# Fitting a helical minibinder to a MarR-type protein

A surface rich in lysine, arginine and small polar groups poses an awkward chemical problem. Its charges invite salt bridges, but water competes for every one, and the long side chains that carry them also offer hydrocarbon to pack against. At each position, a binder has to settle which kind of contact is worth making.

The target here is an HTH marR-type domain-containing protein from Lactobacillaceae, and the binder is a 64-residue minibinder. All the structures and outcomes below are predictions from a model, untested by experiment.

Target sequence: MTQPSDLNNLMRSIQMKEQHLYYEQTADYQLSPSQGRALIYIDKHPGVNQKELAERFRLRGASVSTLIKKLVALDYVEKRPSRGSQDRSNRLYLTAAGTALVAQLQTIFTGVENRLVAHVTPEEVATLIRILSKIDQKLIE

Starting binder: MSPKDARIYIKVYQAQIKHKLQEIKDLEASPDANSPENQEGIAELREEVESLERQLRITKESLQ

The predicted pose of the binder on its target:
């Protein structure tokens, strides 16, 4: 095994373990981590349309459409028509149930993030952020 | 890969597959099921499920 291969394997392993924690702690809500992140984003950006959401999460149009349909069916999101022109891209808002759920989801996501770094120092975290940001920024230009 | 890590991966893959299969089921049951958008979404979900099932199989084999 080479050092680049070791790094790649660790990054994948950490990502899978984070996914495990998210699924374990959101099991009662019948939501995927992506659905939870979308709810949190709509809470911070009331009135976001479907296209903006797709661009933010780098989802294909069909993928974001099915995600939104799920959240509407669960009564966490409601669509409201755009005012004026007919841009039929409805604006997305949380319902009261969705707003309450976001408060719980933010606690879960913060808890997983805290567990991620529970055994490293703040200085080590700062170094990791610097190194990972450099890799991320350069990888595809 | 340790057996402990492999079991974690298996649980994640199973959860992802379960959610995507339910999404397909919901789309197929909707009044809008035959729209090009819903059919494209179903096709994308099926491709994702196939990829996850492949990863699940590989990971389970590593425990044998």
């Amino acid at each position: 095994m080479t050092q680049p291969s070791d790094l790649n394997n660790l990054m994948r392993s950490i990502q899978m373990k984070e996914q495990h924690l998210y699924y374990e702690q959101t099991a009662d809500y019948q939501l995927s981590p992506s659905q939870g992140r979308a709810l949190i984003y709509i809470d911070k950006h009331p009135g976001v349309n479907q296209k903006e959401l797709a661009e933010r999460f780098r989802l294909r149009g069909a993928s974001v459409s099915t995600l939104i349909k799920k959240l509407v069916a669960l009564d966490y999101v409601e669509k409201r028509p755009s005012r004026g022109s007919q841009d039929r891209s409805n604006r997305l808002y949380l319902t009261a149930a969705g707003t309450a759920l976001v408060a719980q989801l933010q606690t879960i996501f913060t808890g997983v993030e805290n567990r991620l770094v529970a055994h490293v120092t703040p200085e080590e975290v700062a170094t990791l952020i610097r190194i990972l940001s450099k890799i991320d920024q350069k990888l595809i230009e | 890969m340790s057996p402990k890590d492999a079991r974690i991966y298996i649980k994640v893959y199973q959860a992802q597959i379960k959610h995507k299969l339910q999404e397909i089921k919901d789309l197929e049951a909707s009044p809008d099921a035959n729209s090009p958008e819903n059919q494209e979404g179903i096709a994308e979900l099926r491709e994702e499920v196939e990829s996850l099932e492949r990863q699940l199989r590989i990971t389970k084999e590593s425990l044998q």

The binder's first helix runs past target Met16, Lys17, His20 and Tyr23 toward Gln35 and Thr66. The following loop and second helix meet the target between Arg60 and Lys69. Each trial makes one or more substitutions in the parent, meaning the best design so far.

## The start of helix 1 and the connecting loop

The Ile8→Asp variant, set against the parent, is predicted to be a far weaker binder. Ile8, in helix 1, rests against target Lys17 and His20, whereas aspartate hardly reaches either. An acid beside a lysine looks attractive, but no salt bridge forms between them, and the lost packing probably outweighs a new hydrogen bond from binder Tyr9 to the target's Ser13 backbone.

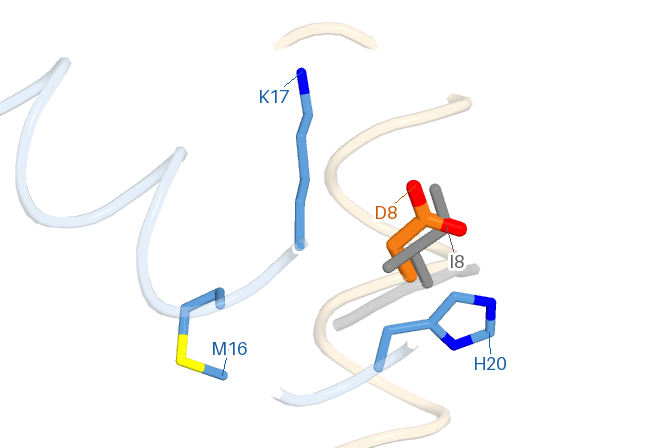
Ile8→Asp beside target Met16, Lys17 and His20, with the old side chain gray, the new one orange and target residues blue. Throughout, dashed lines are the polar contacts of just the one model drawn; the text goes by what most predictions agree on, which may be fewer bonds.

With Asp32→Gly, the binder's predicted affinity stays about where it was. This loop residue gives up a salt bridge to target Lys69, and glycine makes no lasting contact in its place. The ion pair seems to contribute little, although the parent keeps Asp32.

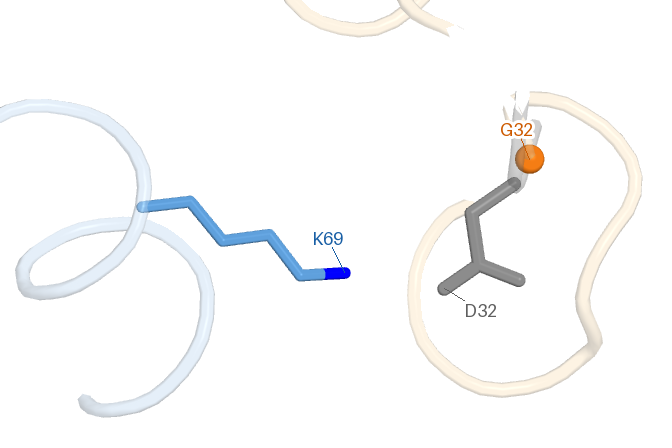
Asp32→Gly beside target Lys69.

Combining Ile8→Lys, Tyr9→Phe, Glu40→Leu and Gly41→Leu brings a large loss in predicted affinity. In the parent, the first pair lies against target Ser13, Met16, Lys17 and His20, while the second pair, in helix 2, sits near target Ala62. The variant cannot be placed reliably on the target, so contacts cannot tell us which substitution is responsible.

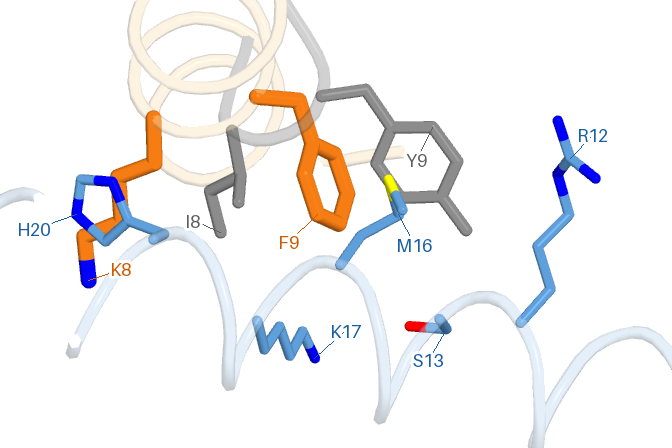
Ile8→Lys and Tyr9→Phe with target Arg12, Ser13, Met16, Lys17 and His20.

The Ile8→Asn variant is modelled as a weaker binder than the parent. Asparagine stays against target His20 and hydrogen-bonds to it, but no longer covers target Lys17, which also loses its salt bridge to binder Asp5. The new polar contact apparently fails to repay those losses.

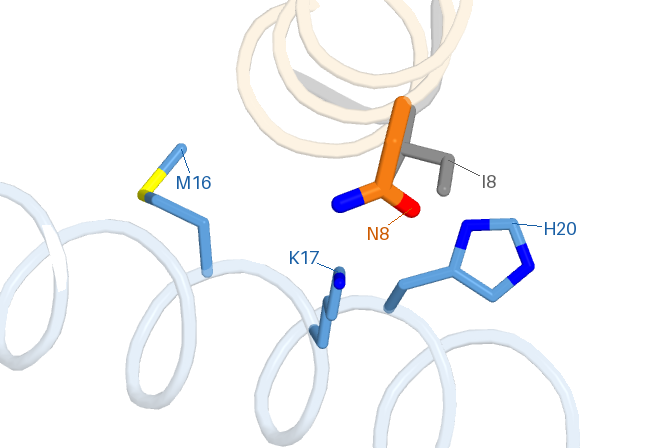
Ile8→Asn beside target Met16, Lys17 and His20.

With Ile8→Met, Lys11→Ser, Leu27→Asp and Glu40→Tyr together, computed affinity falls sharply. Met8 preserves the packing on target Lys17 and His20, but Ser11 only grazes His20, and Tyr40 leaves target Ala62. Asp27 pairs with target Arg60 and hydrogen-bonds to Thr66, while the binder's polar links to target Ser65 and Lys69 disappear. No single substitution can be blamed.

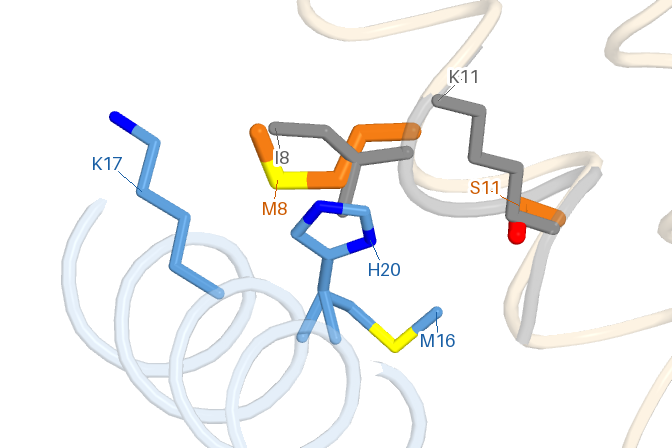
Ile8→Met and Lys11→Ser with target Met16, Lys17 and His20.

For Ile8→Phe, the prediction is a loss in affinity. The ring touches target Met16 as well as Lys17 and His20, yet binder Val12 comes away from target Gln19 and His20, and binder Asp5 loses its salt bridge. The extra bulk seems to disturb its neighbors, suggesting that shape matters here along with hydrophobicity. The starting design remains the parent.

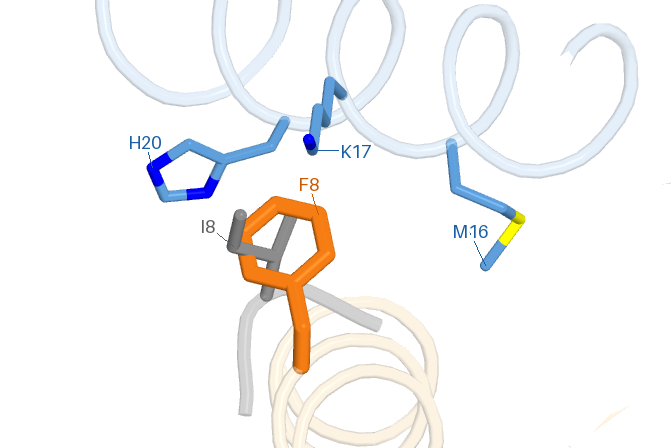
Ile8→Phe beside target Met16, Lys17 and His20.

## Around target Arg60, Gln35 and Tyr23

The Glu44→Ile variant is predicted to bind more strongly, and it becomes the parent. Glu44, in helix 2, makes a salt bridge with target Arg60 and a hydrogen bond to Ser63. Isoleucine keeps only the packing against Arg60, while binder Glu47 takes over the salt bridge. A likely explanation is that the arginine now has both a nonpolar surface for its stem and an acid for its tip.

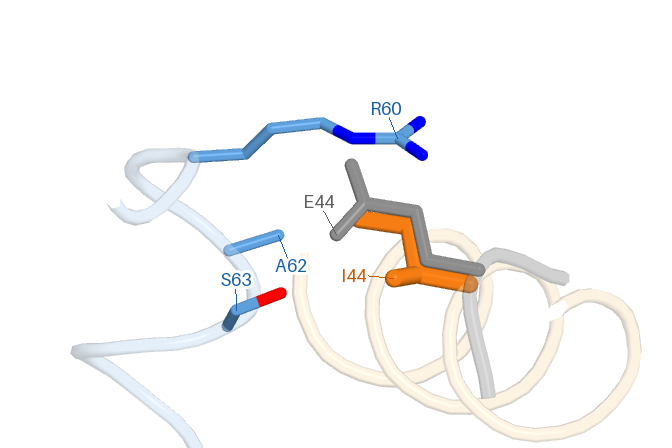
Glu44→Ile beside target Arg60, Ala62 and Ser63.

With Glu23→Tyr, in helix 1, expected affinity falls. The tyrosine retains the hydrogen bond to target Gln35, lies against Thr66, Leu67 and Lys70, and bonds to the Leu67 backbone. Elsewhere, however, binder His19 leaves target Ser32, and binder Glu47 releases target Arg60. Accommodating the ring may cost more than its own contacts return.

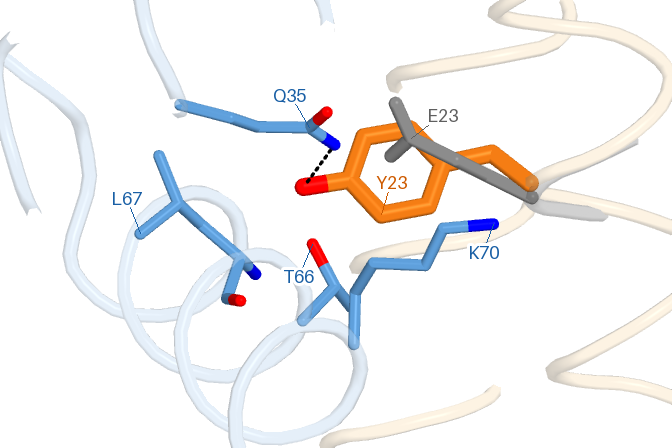
Glu23→Tyr among target Gln35, Thr66, Leu67 and Lys70.

His19→Phe yields essentially no change in computed affinity. Histidine at this helix 1 position already lies against target Tyr23, Leu31 and Ser32, and phenylalanine adds Gln30 to that patch. Either flat ring appears to serve, and His19 stays.

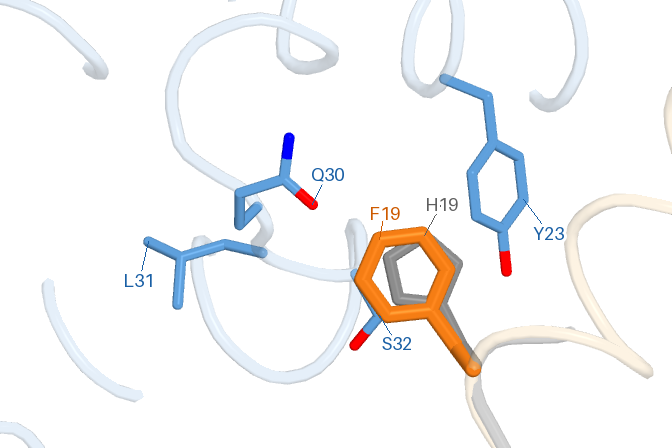
His19→Phe with target Tyr23, Gln30, Leu31 and Ser32.

The Glu23→Asp variant, set against the parent, is a stronger binder in the model and is carried forward. The shorter acid still hydrogen-bonds to target Gln35 and also forms a salt bridge with target Lys70, replacing binder Asp26 as that lysine's partner. Binder Tyr9 also gains a bond to the target's Ser13 backbone. Removing a methylene plausibly places the carboxylate where it can serve Gln35 and Lys70 at once.

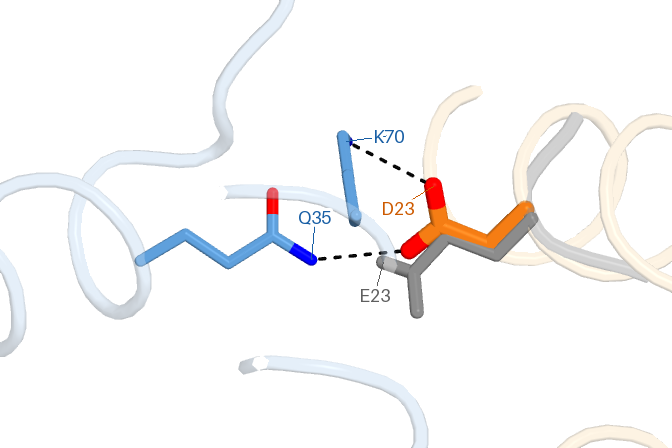
Glu23→Asp beside target Gln35 and Lys70.

With Ala15→Val, predicted affinity holds roughly steady. Both side chains sit against target Tyr23. Along helix 1, binder Gln16 gains a hydrogen bond to target Gln19, binder His19 shifts from target Ser32 to Gln30, and binder Lys11 leaves target His20. These exchanges may cancel, and Ala15 is retained.

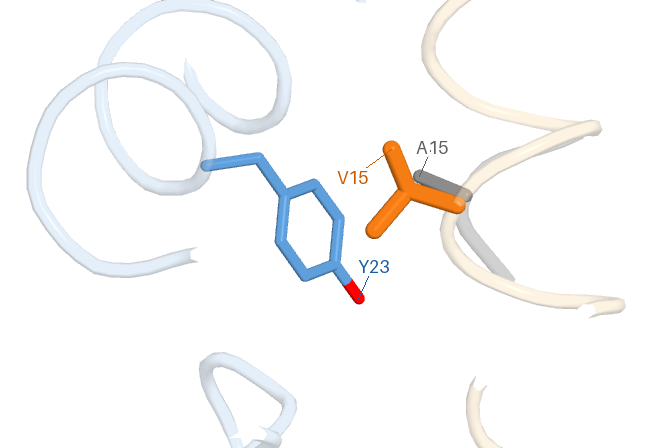
Ala15→Val beside target Tyr23.

The combination of Ala15→Ile, Leu27→Ile, Asp32→Pro and Ile44→Phe gives a predicted loss in affinity. The new isoleucines maintain contact with target Tyr23 and Thr66, respectively. Proline gives up the bridge to target Lys69, and Phe44 leaves target Arg60 to merely brush Ser63. Since losing the Lys69 bridge is tolerated with glycine, Phe44 is a reasonable suspect, but this trial does not isolate it.

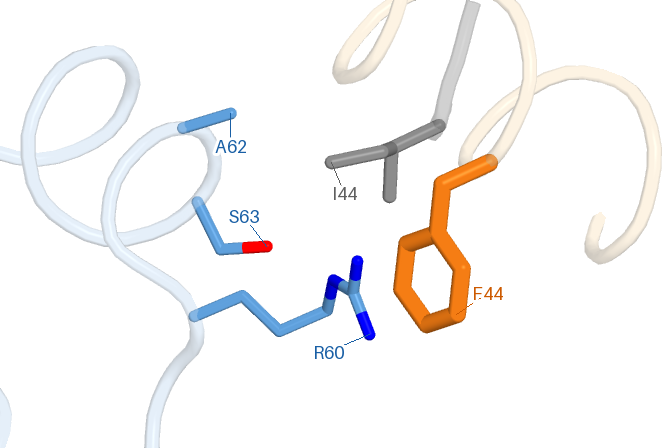
Ile44→Phe beside target Arg60, Ala62 and Ser63.

## Along the contact faces of both helices

The Lys11→His variant is modelled as about equivalent to the parent. Lysine leans on target His20, and histidine does likewise while adding a hydrogen bond. Such a bond may be worth little more than the bonds to water that it replaces. Lys11 stays.

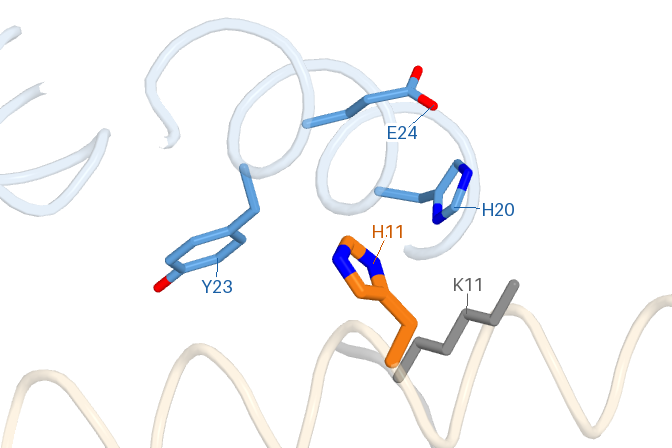
Lys11→His with target His20, Tyr23 and Glu24.

With Glu37→Asp, computed affinity barely moves, and the parent is unchanged. The shorter side chain, in helix 2, keeps its hydrogen bond and packing with target Ser65 but no longer reaches Ala62. Unlike the same shortening at binder position 23, this one finds no new partner.

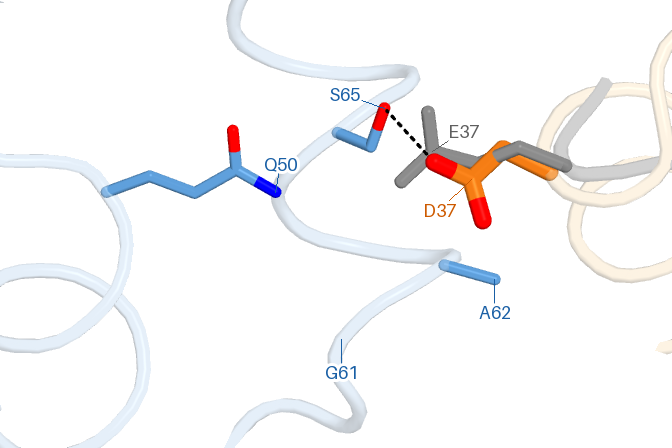
Glu37→Asp with target Gln50, Gly61, Ala62 and Ser65.

For Gly41→Ala, the model gives no appreciable change in affinity. Glycine scarcely meets target Ala62 and Thr66, whereas the added methyl settles against both, and binder Glu37 gains a salt bridge to target Lys69. The contacts do not explain why this brings no benefit. Gly41 remains.

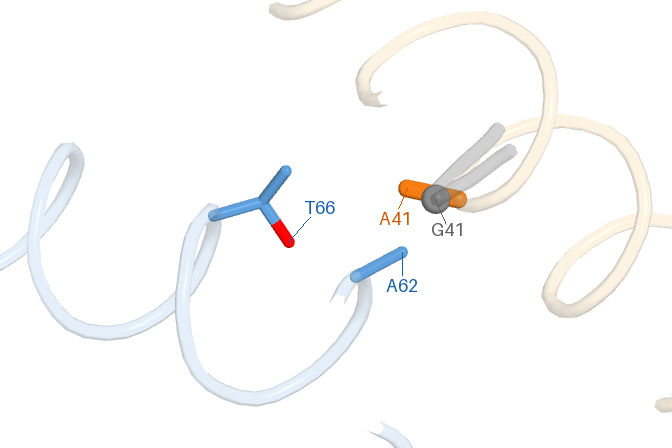
Gly41→Ala beside target Ala62 and Thr66.

The Gln16→Met variant is expected to bind about as well as the parent, and is not adopted. Both side chains lie against target Tyr23. They are similar in length, so reaching the tyrosine may matter more here than having a polar or nonpolar tip.

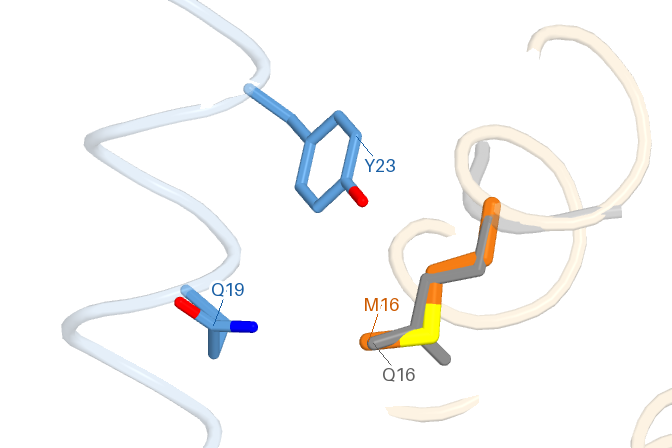
Binder Gln16→Met beside target Gln19 and Tyr23.

With Asp23→Asn, predicted affinity falls, so Asp23 is kept. The amide is nearly the same size as the acid but holds neither target Gln35 nor Lys70, and the lysine returns to binder Asp26. Alongside the glutamate and tyrosine results, this suggests that the position needs both a negative charge and a short reach.

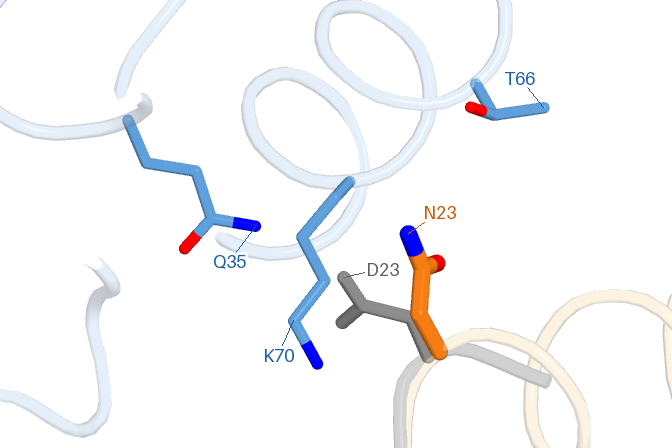
Asp23→Asn with target Gln35, Thr66 and Lys70.

Together, Met1→Pro, Glu28→Leu, Glu37→Ile and Gln55→Glu bring a gain in predicted affinity, and all are kept. Ile37 rests on target Ala62 and gives up the glutamate's hold on Ser65. Glu55 only skims target Arg12, and binder positions 1 and 28 have no persistent contact before or after. Target Lys69 gains packing from binder Leu27 while losing its hydrogen bond to binder Asn38. A more nonpolar contact in this region may help, but the credit belongs to the group.

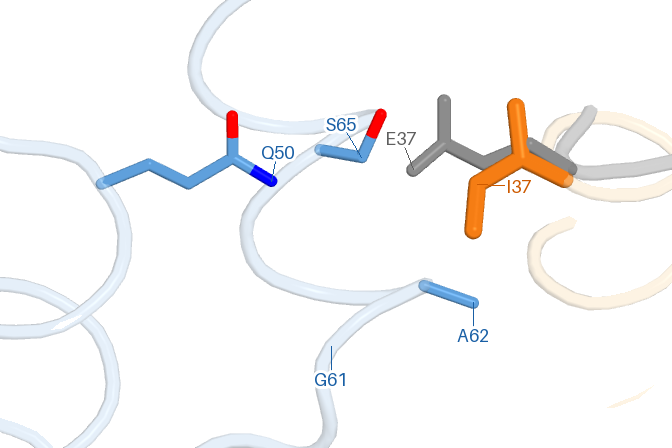
Glu37→Ile with target Gln50, Gly61, Ala62 and Ser65.

## The whole interface

That variant is the best design overall and is predicted to bind far more strongly than the start, with a confidently modelled interface. It carries Met1→Pro, Glu23→Asp, Glu28→Leu, Glu37→Ile, Glu44→Ile and Gln55→Glu.

Final binder: PSPKDARIYIKVYQAQIKHKLQDIKDLLASPDANSPINQEGIAILREEVESLERELRITKESLQ

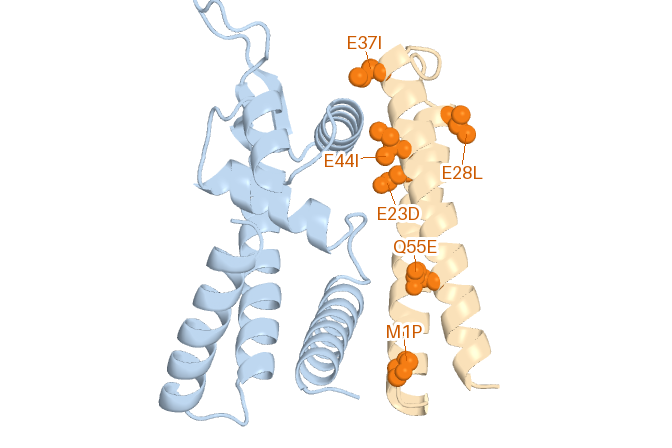
The final complex, with the target pale blue, the binder pale orange and side chains that differ from the start as orange spheres.

The predictions favor a first helix that lays compact nonpolar side chains along target Met16, Lys17, His20 and Tyr23. Binder Ile8, Val12 and Ala15 form that strip, supported by Tyr9, Tyr13 and the Asp5 salt bridge. Position 8 is particularly demanding, preferring isoleucine to aspartate, asparagine or phenylalanine. Binder positions 11, 15, 16 and 19 accept the single replacements tried without benefiting from them.

Farther along, the predictions favor a short acid at binder position 23 to engage target Gln35 and Lys70, and isoleucine at position 44 against target Arg60, with binder Glu47 supplying the countercharge. Binder Leu27 and Ile37 add packing around target Ala62, Thr66 and Lys69, though their separate contributions are unresolved. The changes to avoid are short polar residues at position 8, a neutral amide at 23, and large rings at 8, 23 and possibly 44. A side chain that gains contacts of its own can still lower predicted affinity if the rest of the interface gives way around it.